User: What surface does this nanobody cover on its target, a bacterial SHSP (small heat shock protein) domain-containing protein?

Target: MDDFDRRILEEFKELERQMGRMLRSSSLSRAIPMTSTSGWQPAVDVYETTEDIIVLMDTAGIEIKHLAITAENKRITVEGRRNLPKRGNVCCIHQLEIEMGYFKRTISFPVSVKFSEPAFSCQNGILEIRLPKENKSCSVP

Starting nanobody: QVQLQESGGGLVQPGGSLRLSCAASGTIVSENIMGWYRQAPGKERELVASISPEGYLFYAESVEGRFTISRDNVKNTLYLQMNSLKPEDTAMYYCRDQNTDSWGQGTQVTVSS

The two are predicted to dock like this:
């Protein structure tokens, strides 16, 4: 690491401290990776149809080969890693909001699902996980 | 015609490891949802792990962190690496091509002291 890179790292650490003070007055805590929080949480929507539970997850920039889904009756766990493209010749950072690195998110459902034939698709960085329900009815009248 | 041939089963002590293989013909492993299922005596067949064409990995909670599904697209072969085996992992293990609903004949895995 040359002197320029070391100075960039020191400037990043100072901005990180300043942003930490801003967290108490803003919602920037999830935009700055912090080792004490054990990673970040991708945004998730959960839908229920008559037949299925559908989980949508924002997986933009997540490498598929590092993405694993673990299932049981009323929940799934999705884990992976987001690494963004390397940024060369950075001299100053003005904003940091994109969360990166390892993530593990557990999503619970009010109904039991069958996970013997899971269906997956991804379009425009949105992962869809479709799980058939044990009982084919909506849980809310 | 799709043919799936499992191998690699056997008898192993608790804590041991096995690697199952599923050689496929008449289908392309990398283009279909491929999975490993198991059936213990007196129980229903259950999904253990699957891999989608895109490479999404799916695991049952009971095997998370211990089993790893993978494939070799050159050999057209699906694998299941099973580590830290427990007596409750004892079952007949089947390879399945979900898109064609094709099954192999199975390979027995027995975990006993």
């Amino acid at each position: 690491m040359d002197d320029f890179d070391r100075r960039i790292l020191e400037e990043f650490k100072e901005l990180e401290r300043q942003m930490g003070r801003m967290l108490r007055s803003s919602s920037l805590s999830r935009a700055i990776p912090m080792t004490s929080t054990s990673g970040w949480q991708p945004a998730v929507d959960v839908y229920e149809t008559t037949e299925d539970i559908i989980v949508l997850m924002d997986t933009a920039g997540i490498e598929i080969k590092h993405l694993a889904i673990t299932a049981e009756n009323k929940r799934i766990t999705v884990e992976g890693r987001r690494n963004l493209p390397k940024r060369g010749n950075v001299c100053c950072i003005h904003q940091l909001e994109i969360e990166m690195g390892y993530f593990k998110r557990t999503i619970s459902f009010p109904v039991s699902v069958k996970f013997s034939e899971p269906a997956f698709s991804c379009q425009n960085g949105i992962l869809e996980i479709r799980l058939p329900k044990e009982n084919k009815s909506c849980s809310v009248p | 015609q799709v043919q799936l041939q499992e191998s690699g089963g056997g008898l192993v002590q608790p804590g041991g490891s096995l690697r199952l293989s599923c050689a496929a013909s008449g289908t392309i492993v990398s283009e279909n949802i491929m999975g490993w299922y198991r059936q213990a005596p007196g129980k229903e067949r259950e999904l253990v792990a699957s891999i989608s064409p895109e490479g999404y990995l799916f695991y049952a909670e009971s095997v998370e962190g211990r089993f790893t599904i993978s494939r070799d697209n050159v050999k057209n072969t699906l694998y299941l690496q099973m580590n830290s085996l427990k007596p409750e992992d004892t079952a007949m293990y089947y390879c399945r091509d979900q898109n064609t609903d094709s099954w192999g004949q199975g390979t027995q895995v027995t975990v006993s002291s």

Model: It covers two target stretches, roughly I64 to E72 and F115 to Q123, both largely strand and loop. The nanobody's CDR2 pairs backbone to backbone with the first, while CDR3 and some framework residues meet the second. Numbering is sequential along each chain, not by an antibody scheme. All structures and binding effects here, however believable, are computed rather than measured.

User: What happens in the first round, with L57P in the nanobody's CDR2?

Model: Computed binding goes down. L57 makes backbone hydrogen bonds with target L67 and I69 and rests against A68. Proline, which has no backbone NH, keeps the I69 bond but only leans on L67 and loses A68, which may explain the drop. L57 stays.

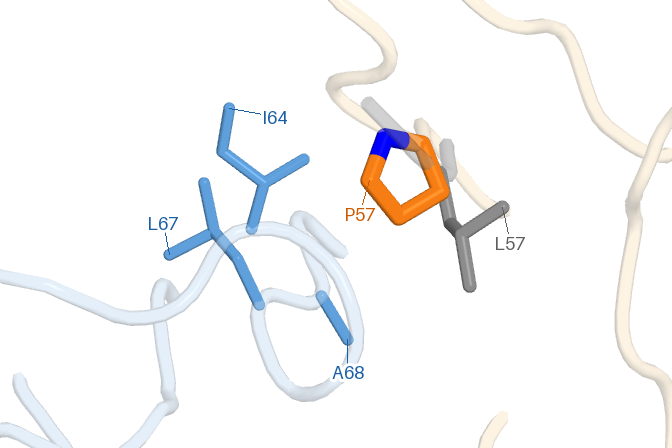
L57P near target I64, L67 and A68, with the old side chain gray, the new one orange and target residues blue. Throughout, dashed lines are the polar contacts of just the one model drawn; a bond that most other predictions lack is treated as absent in the text.

User: And F58Y, next door?

Model: Predicted affinity decreases sharply, and no reliable bound arrangement emerges. F58 sits among target I69, A71, F115, P118 and F120. This hydrophobic pocket probably has neither room nor a partner for an added hydroxyl.

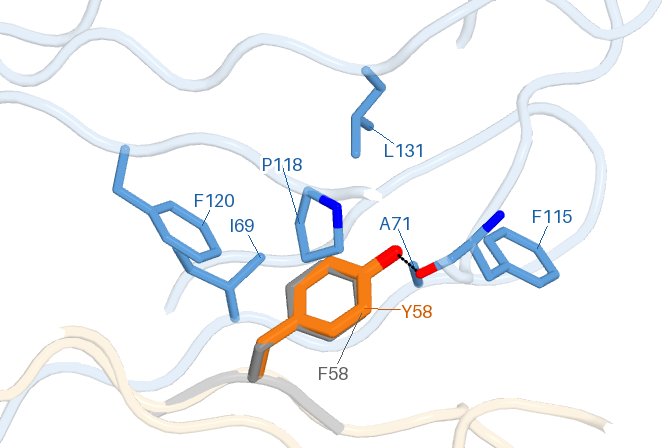
F58Y beside target I69, A71, F115, P118, F120 and L131.

User: What about R96T in CDR3?

Model: Computed binding goes far down, leaving the nanobody's placement uncertain. R96 lies against target E117 and forms a salt bridge with it. Short, neutral threonine cannot supply that charge pairing, a likely cause.

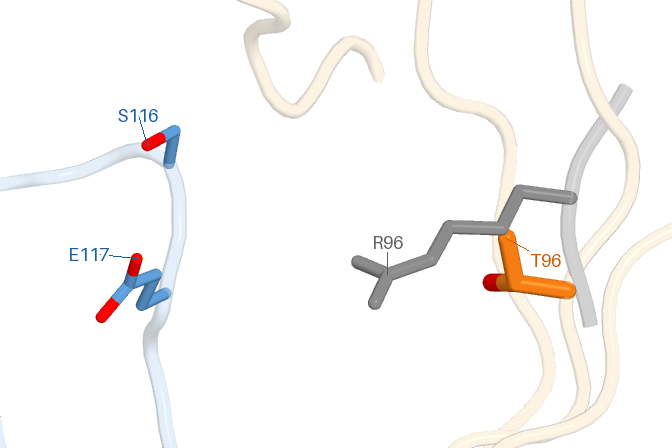
R96T with target S116 and E117.

User: How does F58S fare?

Model: There is a large decrease in predicted affinity, with no dependable model of the complex. A small, polar serine would presumably leave empty the pocket that phenylalanine fills.

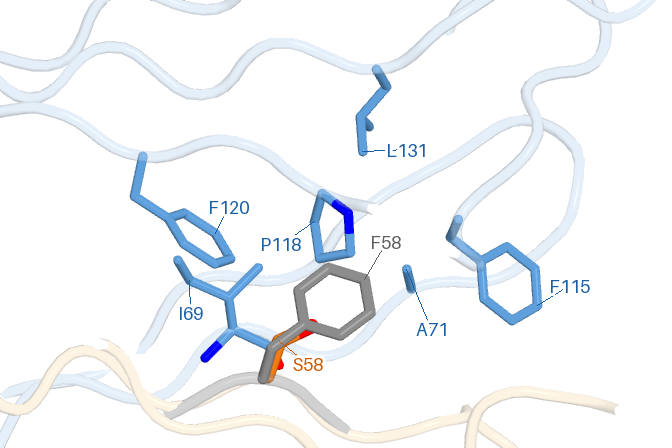
F58S, overlaid on the earlier design's pose, with target I69, A71, F115, P118, F120 and L131.

User: And F58L?

Model: Computed binding goes up. Leucine keeps target I69, A71 and F120 but gives up F115 and P118. Nanobody A60 now reaches F115 and Q98 hydrogen-bonds to the P118 backbone, though L57 and R96 lose some packing. A smaller side chain that is still hydrophobic may let the surfaces settle together. This becomes the best design so far.

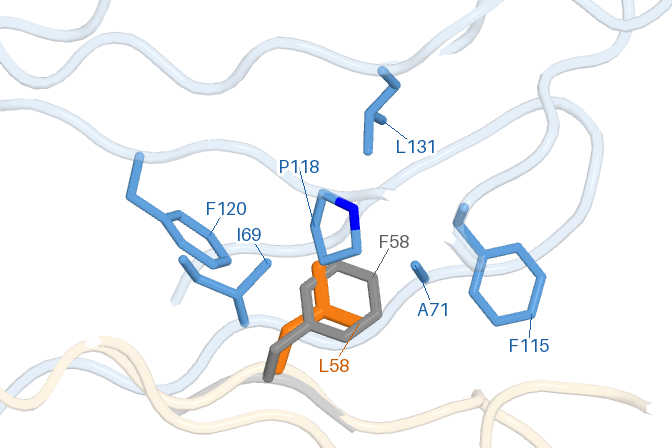
F58L among target I69, A71, F115, P118, F120 and L131.

User: With L58 in place, what does Y56G do in CDR2?

Model: Predicted affinity decreases. Y56 spreads over target I64, L67, F120, C122 and L127, whereas glycine only grazes that area. Despite new contacts elsewhere, including nanobody E54 with target I64, uncovering this nonpolar patch seems costly. Y56 is retained.

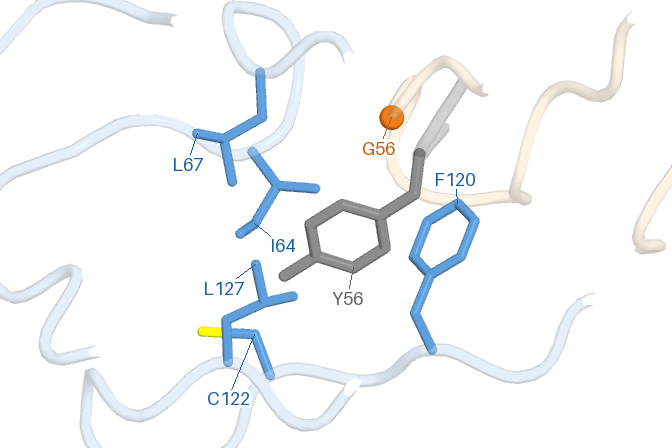
Y56G with target I64, L67, F120, C122 and L127.

User: What about L58E?

Model: Down goes computed binding, steeply, and the complex cannot be modelled with confidence. Glutamate would bury a charge where leucine meets target I69, A71 and F120. Like tyrosine and serine, it suggests that this pocket rejects polar groups.

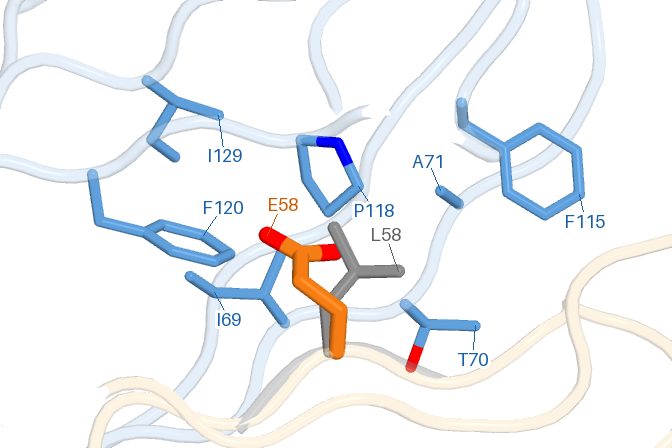
L58E, overlaid on the earlier design's pose, with target I69, T70, A71, F115, P118, F120 and I129.

User: How does Q98Y in CDR3 turn out?

Model: Predicted affinity decreases greatly, with no trustworthy docked structure. Q98 touches target E117 and hydrogen-bonds to the P118 backbone. A bulky ring may not fit there, though without a structure that is a guess.

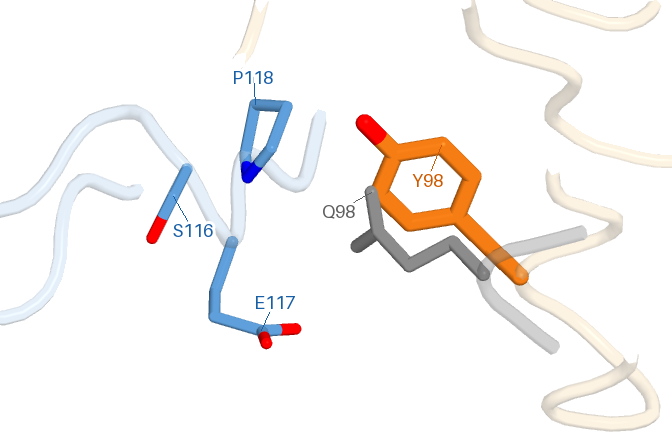
Q98Y near target S116, E117 and P118.

User: What does Y56V give?

Model: An increase in predicted affinity. Valine keeps target L67 and F120, adds I69, and releases I64, C122 and L127. Nanobody I33 also reaches F120, and backbone bonds appear from L57 to target L67 and from R96 to target S116, while L47 and A60 lose some contact. Unlike glycine, valine still covers the patch, and its branched shape suits a strand, which may help. The best design so far now carries Y56V+F58L.

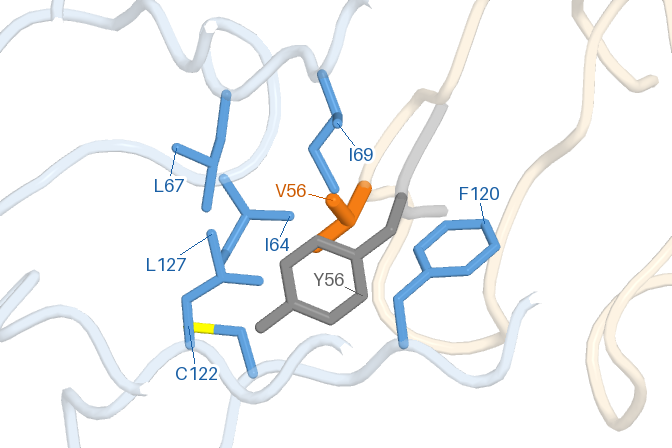
Y56V with target I64, L67, I69, F120, C122 and L127.

User: And D101N in CDR3?

Model: Computed binding is essentially unchanged. D101 lies near the similarly charged target E117, while asparagine makes no lasting target contact. Any repulsion it relieves appears minor, so D101 stays.

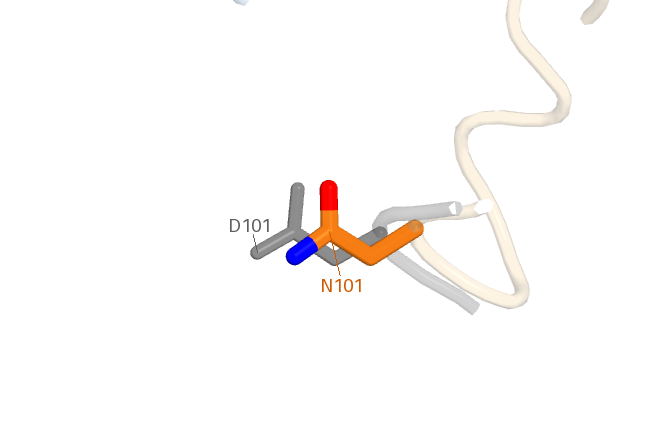
D101N, with no target residue near enough to be shown.

User: What does L57P do on this background?

Model: This time computed binding goes up, and the swap joins the best design so far. Proline again trades the backbone bond to target L67 for side-chain contact and keeps the I69 bond, but now it also holds A68. Nanobody A60 regains target F115, while Y37 and R96 lose some contact with S116. Between V56 and L58, the rigid ring may sit better than it does between aromatic neighbours.

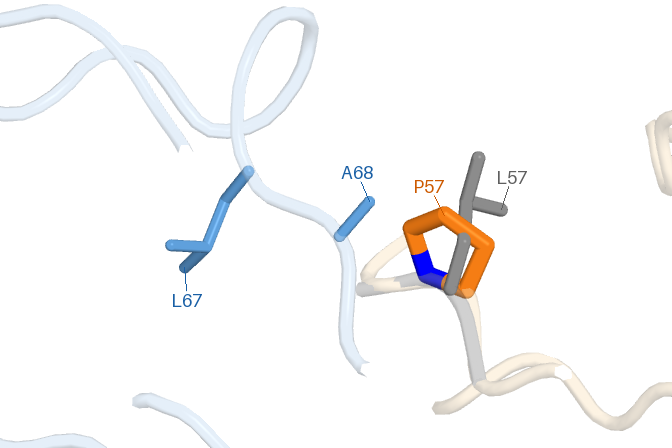
L57P beside target L67 and A68.

User: From there, what about P57N?

Model: Predicted affinity decreases. Asparagine preserves the backbone bond to target I69 but not the contacts with L67 and A68. Nanobody L58 also loses A71, and A60 loses F115, although contacts with S116 return. Proline's nonpolar ring seems to fit this setting better, and it stays.

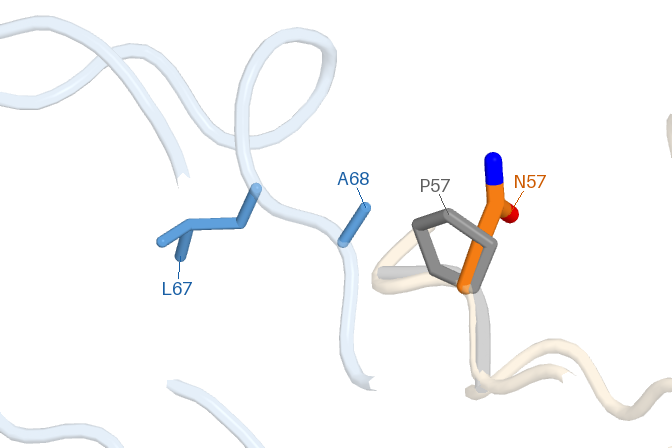
P57N beside target L67 and A68.

User: How does S50K in CDR2 do?

Model: It sends computed binding down. S50 touches target F120; lysine keeps that, reaches P118, and hydrogen-bonds to the S116 and P118 backbones. However, nanobody A60 loses F115, and R96 and Q98 pack less against E117. Burying a charge near R96 could outweigh the new bonds, but the contacts alone do not settle it.

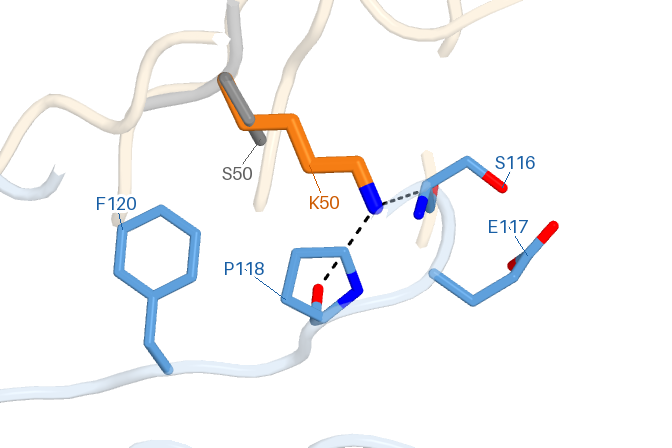
S50K with target S116, E117, P118 and F120.

User: And Q98V?

Model: Predicted affinity stays about level. Valine only brushes target E117 and P118 and lacks glutamine's hydrogen bond, so that bond looks dispensable. Nanobody I33 and Y37 gain some packing, while P57, L58 and R96 lose some. Q98 is kept.

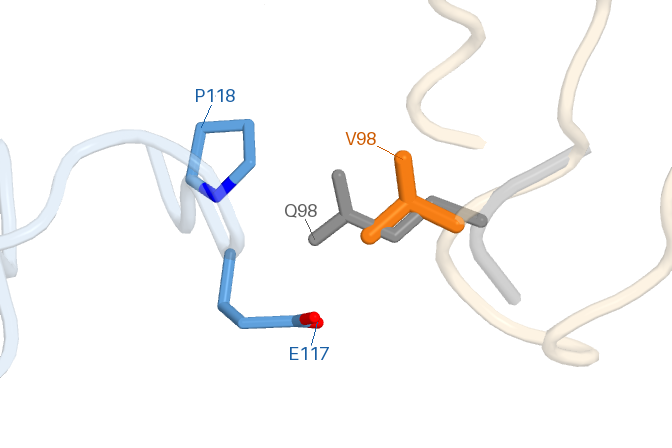
Q98V near target E117 and P118.

User: What about Q98E?

Model: Computed binding goes down. Glutamate loses the hydrogen bond and merely skims target S116, E117 and P118. The shifts elsewhere resemble those with valine, so the likelier problem is a negative charge beside E117.

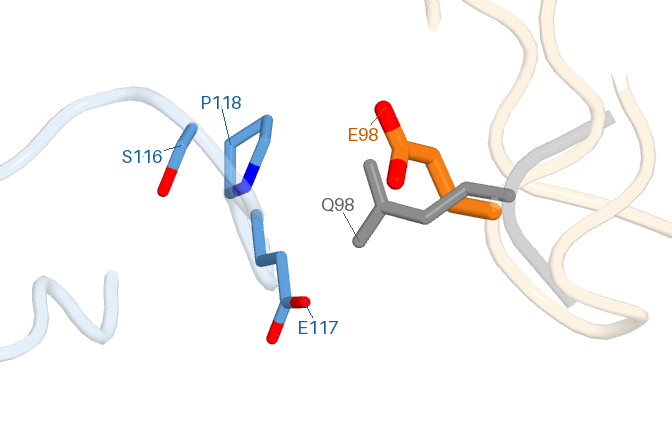
Q98E near target S116, E117 and P118.

User: Which design comes out best overall?

Model: The one with Y56V+L57P+F58L. Its predicted affinity is far above the starting nanobody's, and its interface is modelled with confidence.

Final nanobody: QVQLQESGGGLVQPGGSLRLSCAASGTIVSENIMGWYRQAPGKERELVASISPEGVPLYAESVEGRFTISRDNVKNTLYLQMNSLKPEDTAMYYCRDQNTDSWGQGTQVTVSS

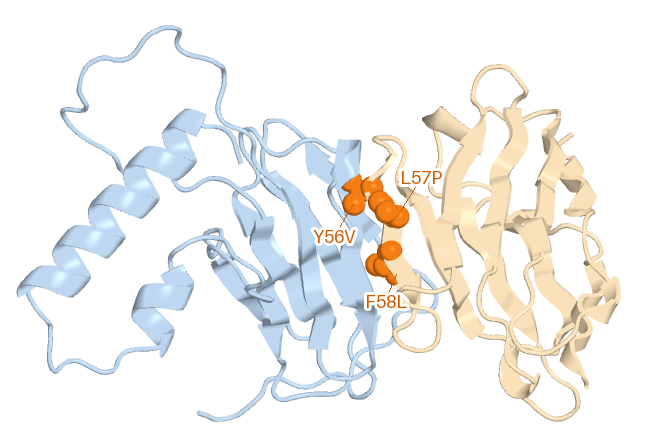
The whole final complex, with the target pale blue, the nanobody pale orange and side chains that differ from the start as orange spheres.

User: So what does this target want from a binder?

Model: The predictions favor a CDR2 that pairs its backbone with target I69 and A71, through nanobody positions 57 and 59, and sets compact hydrophobic side chains against target L67, I69 and F120. Valine does best of those tried at 56, and leucine at 58. Proline at 57 helps with those neighbours but hurts with the original ones.

Facing target E117, they favor arginine at nanobody 96 and a modest, neutral side chain at 98, while aspartate and asparagine do equally well at 101. They argue against glycine at 56, asparagine at 57, polar or charged groups at 58, lysine in place of the small serine at 50, and a bulky ring or negative charge at 98.